# Reading a minibinder's interface with S100 beta

The target is S100 calcium binding protein, beta (neural), from Percomorphaceae.

Target sequence: MTDLQSSMSTFIAVFQKYSGREGDKHKLKKSELKELLQDELPDLMEHVRDPAALDSLMESLDADGDAECDFQEFMTLVSMVTVCCHQFFQHEDE

Starting binder sequence: GLSKEQKIERFDRRIKRAFARILAIHKRMYRRAIRRLERGETESEEAGKEEVATAARLVRFVKRKIPALKRLPVYIYAKMLDQ

In silico complex, binder last:
Amino acid sequence: MTDLQSSMSTFIAVFQKYSGREGDKHKLKKSELKELLQDELPDLMEHVRDPAALDSLMESLDADGDAECDFQEFMTLVSMVTVCCHQFFQHEDE
Amino acid sequence: GLSKEQKIERFDRRIKRAFARILAIHKRMYRRAIRRLERGETESEEAGKEEVATAARLVRFVKRKIPALKRLPVYIYAKMLDQ
Repeated sequence: MTDLQSSMSTFIAVFQKYSGREGDKHKLKKSELKELLQDELPDLMEHVRDPAALDSLMESLDADGDAECDFQEFMTLVSMVTVCCHQFFQHEDE
Repeated sequence: GLSKEQKIERFDRRIKRAFARILAIHKRMYRRAIRRLERGETESEEAGKEEVATAARLVRFVKRKIPALKRLPVYIYAKMLDQ
């Protein structure tokens, strides 16, 4: 299995790990998404140590009337976060 | 070189451009889904309508998440510069 295939399988497995806890097992509740971010992205969440900044992020993820997050929305969020992380590496070249 | 404020502003512009590209990609996918339905290129009319509805929902999802996700990377970058 290639690194890319392994990464893709891991995204699916992580989503299912948290979405399978309660209710519709194909969707993440807001609480399940929060747990996913805290457990799987601890380094990113650790950089958000200001309580106001963390509250603002969680409020934005919770507040827009999206009760649940399906796999397509999850992968869209992962893409947006990954693009942000990539920008950090690029600033070092200038 | 650049001041701290100039570095933050440059990073902010890069993040805004990146998210504009993501939104443009999703808008393009939405327009493609509409054209596929109009041309009869989907498995059925119902499947085509579902494809259009899904693409439209993702455009709205991206639009709604951009404001919050723009601020967090810039905040983290500013904190890193203080180190």

Every structure here is a computed model, and every binding outcome is a prediction from such models, not a measurement.

## The binder's first helix

Round 1. Is the starting binder, our initial reference, improved by I15S?

Result: It appears so; predicted binding improves, and this variant becomes the reference. I15 rests against target C84 and Q87, whereas serine makes a backbone hydrogen bond with Q87. The whole binder also shifts, bringing its F11 against target C84, so the gain may owe as much to the new seating as to that bond.

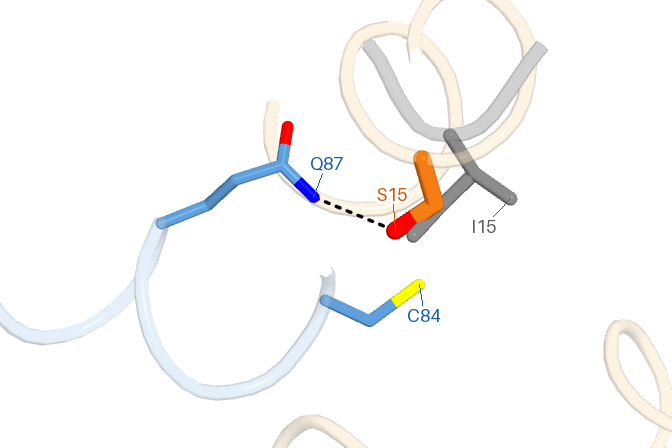
I15S beside target C84 and Q87, with the old side chain in gray, the new one in orange and target residues in blue. In every panel, a dashed line is a polar contact in that particular model; the discussion ignores those that don't recur across predictions.

Round 2. How does binding shift, if at all, with F19V?

Result: Predicted binding shifts sharply downward, and F19 stays. Its ring lies against target M80 and C84, and with valine the binder cannot be placed with confidence. Valine is probably too short to cover this nonpolar patch.

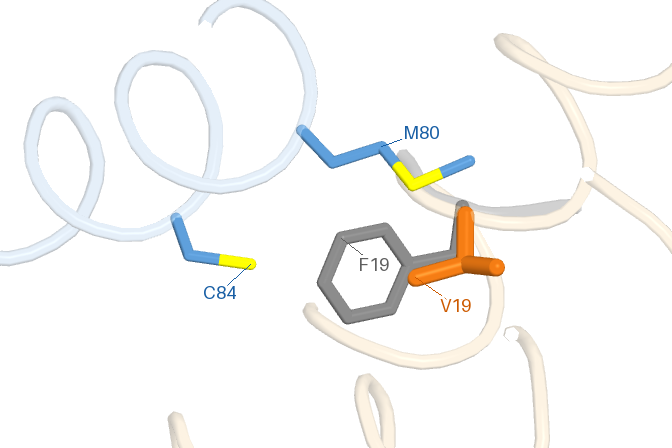
F19V with target M80 and C84.

## Along the binder's second helix

Round 3. Are R57Y and K65V together likely to harm binding?

Result: No, they are predicted to be neutral, and the reference stands. Binder position 57 trades salt bridges with target D70 and E73 for contact with D64 and E73, including a hydrogen bond to the latter. Position 65 leaves target L61 for M80. Gains and losses may cancel, but neither edit is tested alone.

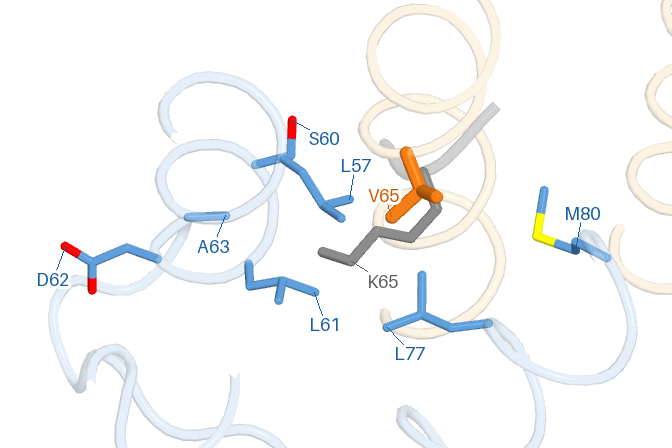
K65V among target L57, S60, L61, L77 and M80.

Round 4. Does Y75S improve the binder?

Result: It appears to; modelled binding is better, and the edit joins the reference. Tyrosine leans on target F88, while serine has no stable partner in this model. Elsewhere, binder K65 reaches target M80 and binder L69 reaches target V81, suggesting that removing the ring lets the helix settle better.

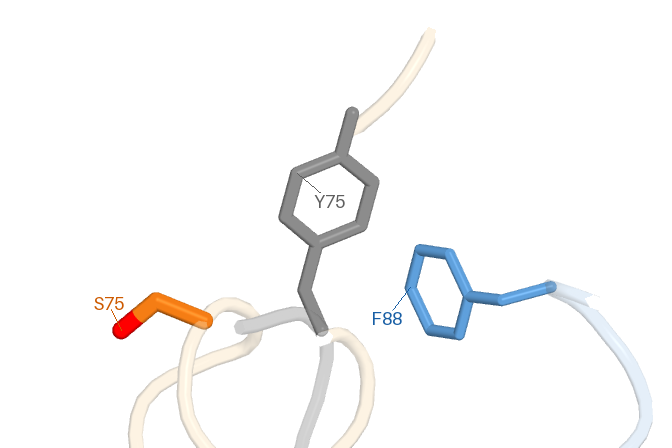
Y75S next to target F88.

Round 5. Which way, if either, does binding move with K65I and P73M?

Result: It moves upward in the prediction, and both edits are carried forward. Isoleucine gives up lysine's hydrogen bond to the target L61 backbone, but keeps contact with L61 and M80 and adds L57. Proline only grazes target H47, whereas methionine nestles against V81, C84 and F88. Both new side chains suit nonpolar surroundings, and replacing proline may steady the helix, but the credit cannot be divided.

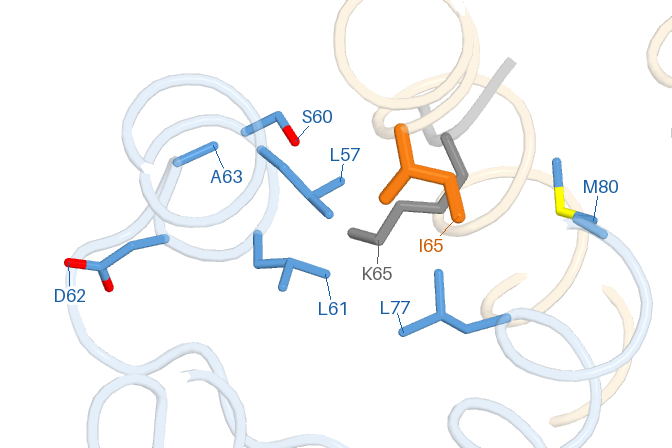
K65I surrounded by target L57, S60, L61, L77 and M80.

Round 6. Is K79G likely to hurt binding?

Result: No, it is predicted to help, and it enters the reference. Lysine lies against target H47, while glycine only brushes H47 and R49. A salt bridge appears between binder R71 and target D50 and may contribute, though the local contacts do not explain the gain.

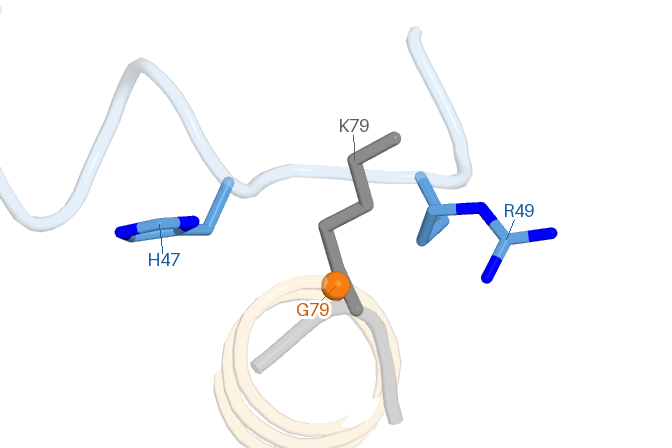
K79G near target H47 and R49.

## In and around the contact surface

Round 7. Is the binder improved by R60K, in its second helix?

Result: It appears not; predicted binding is about the same, so R60 remains. Arginine has no lasting target contact, while lysine forms a salt bridge with target D64. Water competes for charged groups, which may be why the pairing adds so little.

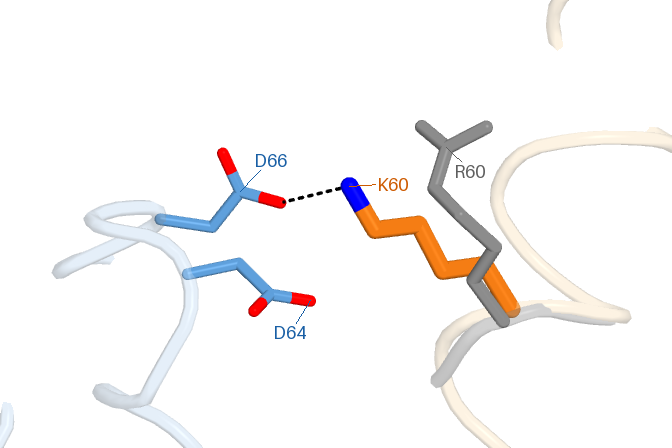
R60K with target D64 and D66.

Round 8. What happens to binding with R17N, in the first helix?

Result: Computed binding hardly moves, and the reference is unchanged. Neither the long, charged arginine nor the shorter, neutral asparagine holds on to the target, so there seems to be little to gain or lose.

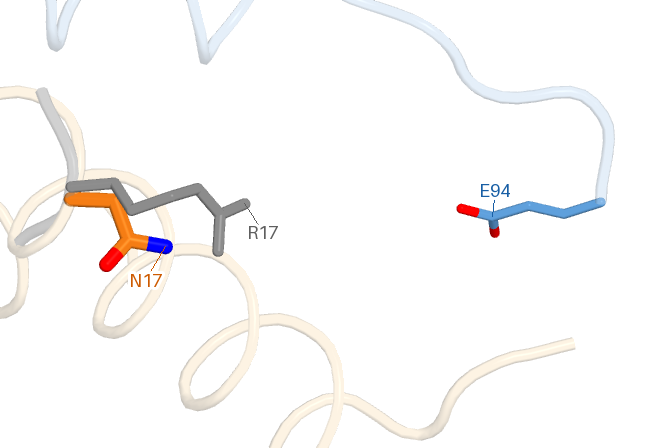
R17N shown with target E94.

Round 9. Should we expect I76Y, in the second helix, to harm binding?

Result: No, the prediction is neutral, and I76 stays. Isoleucine touches target L44 and V48; tyrosine spreads across D43, L44, H47 and F88 and hydrogen-bonds to D43. Meanwhile, binder R71 loses its links to target D50 and S56, which may offset the broader contact.

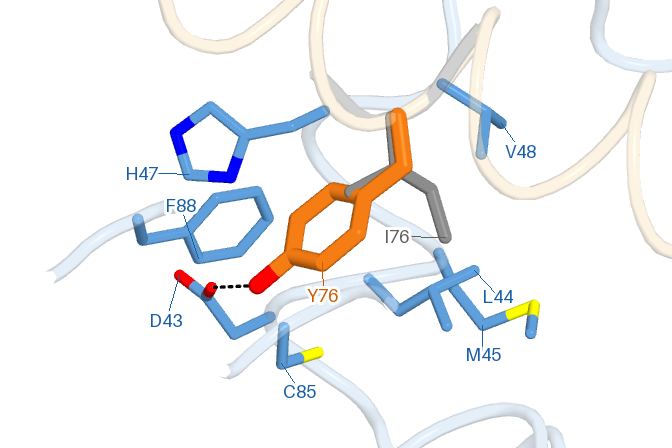
I76Y among target D43, L44, H47, V48 and F88.

Round 10. Does I65Y make a better binder?

Result: It appears not; predicted binding worsens, and the reference keeps I65. Tyrosine still meets target L57 and L61, adds S60 and hydrogen-bonds to the L61 backbone, but it loses target M80. Binder F61 also parts from target L61. The larger ring probably fits this nonpolar site less well than isoleucine.

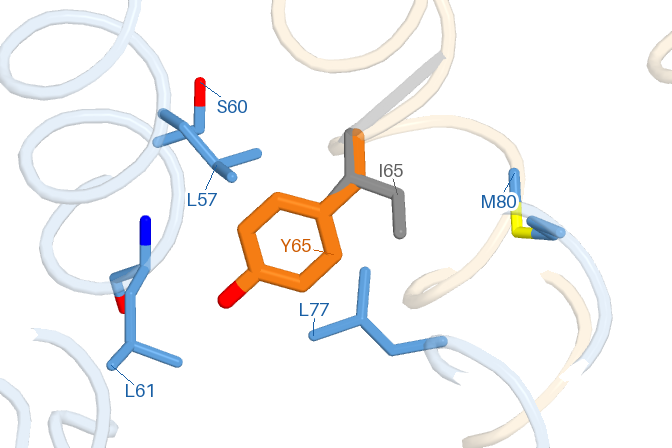
I65Y with target L57, S60, L61, L77 and M80.

Round 11. How does binding respond to R17V?

Result: It holds roughly level in the model, and the edit is set aside. Valine, like arginine, finds no steady partner on the target. Binder R64 loses its hydrogen bond to the target S60 backbone, with no evident cost.

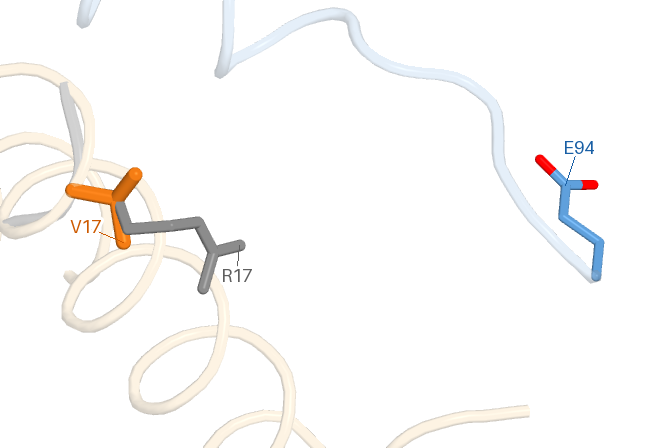
R17V and target E94.

Round 12. Is T54N, in the second helix, likely to be harmful?

Result: No, it is predicted to be neutral, and T54 remains. Threonine just skims target Q72, whereas asparagine's amide hydrogen-bonds to it. Binder L58 loses contact with target E73, however, so one interaction may simply replace another.

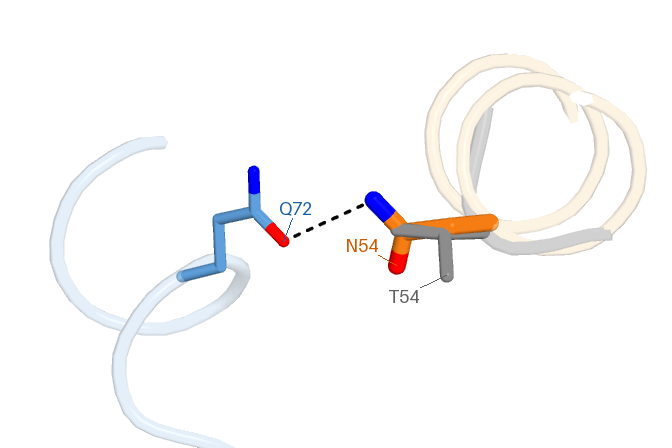
T54N beside target Q72.

Round 13. Is the binder improved by R17I?

Result: It appears not; expected binding is much the same, and the reference stands. Isoleucine is larger than valine but also makes no lasting contact. A nonpolar side chain presumably helps only where it has a surface to cover.

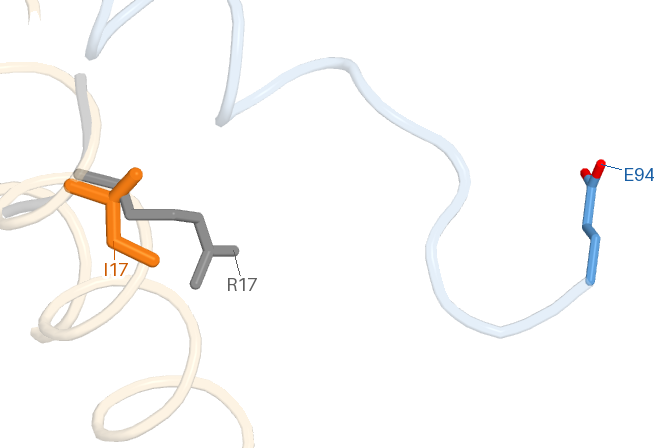
R17I shown with target E94.

Round 14. How does binding shift, if at all, with R17E and A78E?

Result: There is no clear predicted shift, and neither edit is kept. Binder position 17 stays unengaged even with its charge reversed. In the second helix, alanine scarcely reaches target R49, while glutamate rests against it. The opposite charges look well matched, but the model shows no salt bridge between them.

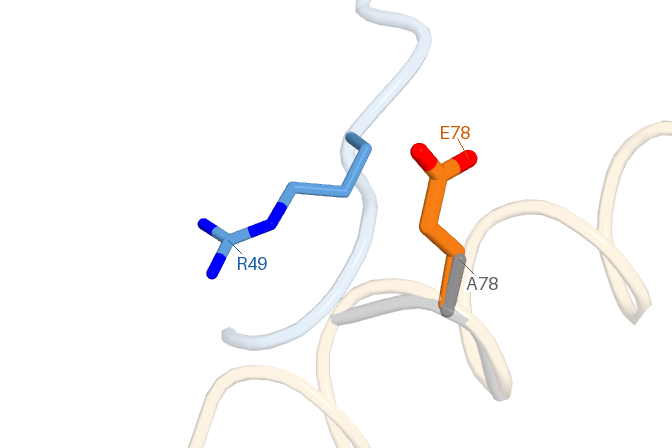
A78E next to target R49.

## The target-facing sides of both helices

Round 15. Are F19P and I22L together likely to harm binding?

Result: Yes, the predicted harm is large, and both are left out. Leucine preserves isoleucine's contact with target M80, but proline loses the phenylalanine's hold on target M80 and C84 and may distort the first helix. Round 2 makes the loss of F19 the likelier cause, although I22L is not tested separately.

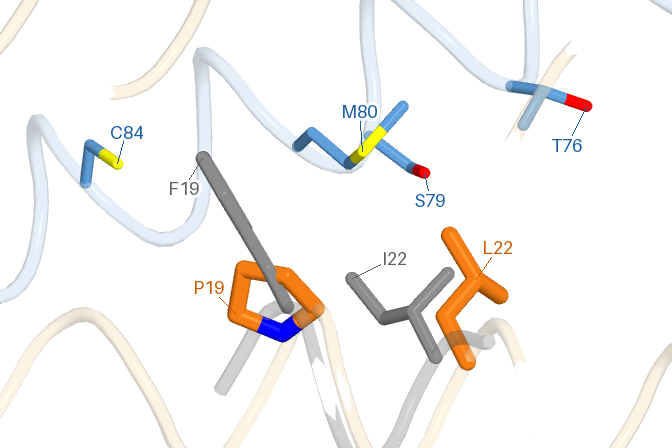
F19P and I22L with target T76, S79, M80 and C84.

Round 16. Do L58H and S75W improve the binder?

Result: It appears not; modelled binding weakens, and the reference holds. Histidine keeps leucine's contacts with target Q72 and E73 and adds a hydrogen bond to Q72. In the current reference, S75 hydrogen-bonds to the backbone of target R49 and D50, whereas tryptophan merely grazes H47. The salt bridge from binder R71 to target D50 also goes. A penalty for bulk at position 75 would fit round 4, but L58H may share the blame.

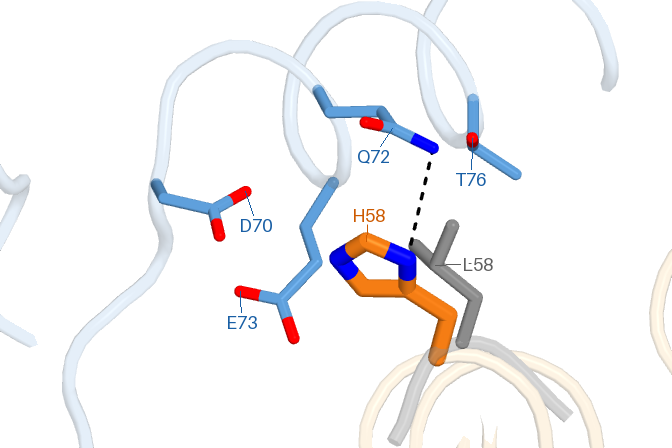
L58H among target D70, Q72, E73 and T76.

Round 17. Where does binding go with I65E and L72P?

Result: It falls steeply in the prediction, and neither edit is adopted. Glutamate retains target M80 but loses L57 and L61. Proline touches target A53 and L57, where leucine covers V48, A53 and L54. Placing a charge among nonpolar residues and putting proline inside a helix are both plausible costs, and this pairing cannot separate them.

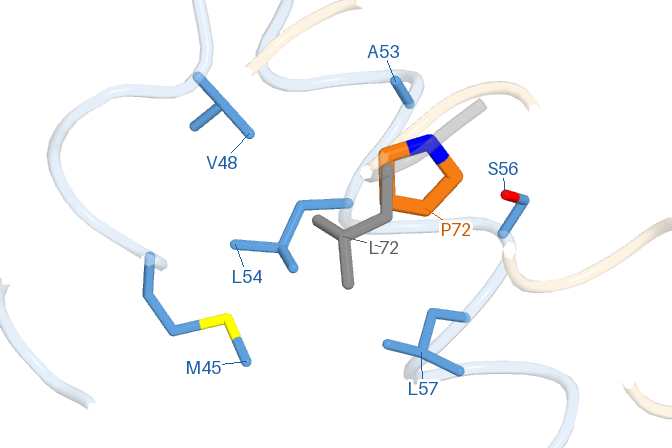
L72P with target V48, A53, L54 and L57.

## The interface as a whole

The best design in this ranked series is the reference from round 6, carrying I15S, K65I, P73M, Y75S and K79G. It is predicted to bind far better than the start, and its interface is modelled with confidence.

Final binder sequence: GLSKEQKIERFDRRSKRAFARILAIHKRMYRRAIRRLERGETESEEAGKEEVATAARLVRFVKRIIPALKRLMVSIYAGMLDQ

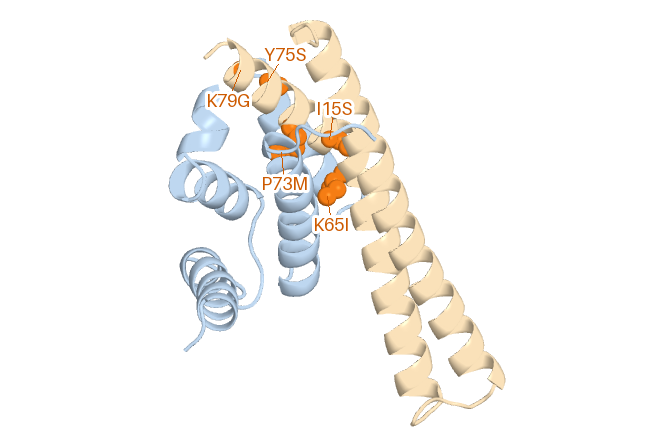
The whole final complex, with the target in pale blue, the binder in pale orange and side chains that differ from the start as orange spheres.

What, then, does this target want? The predictions favor a broad nonpolar face built from both binder helices. On the first, F19 covers target M80 and C84, flanked by binder F11 and I22, and both variants lacking its ring fare far worse. On the second, F61, I65 and L69 together cover target L57, L61, L77 and M80, with isoleucine preferred to tyrosine at position 65. Binder M73, favored jointly with I65, meets target V81 and C84, while binder L72 and I76 gather around target V48.

Around that face, the favored design places binder R57, R64 and R71 opposite acidic target residues. The predictions also prefer small side chains at certain binder positions: serine at 15 and 75, and glycine at 79. Position 17 tolerates every replacement tried, and added polar contacts at 54, 60 and 76 bring no clear predicted gain.

The predictions argue against shrinking binder F19 or putting a bulky ring at 65 or 75. On the less certain evidence of paired edits, they also discourage a negative charge at 65 and proline at 19 or 72.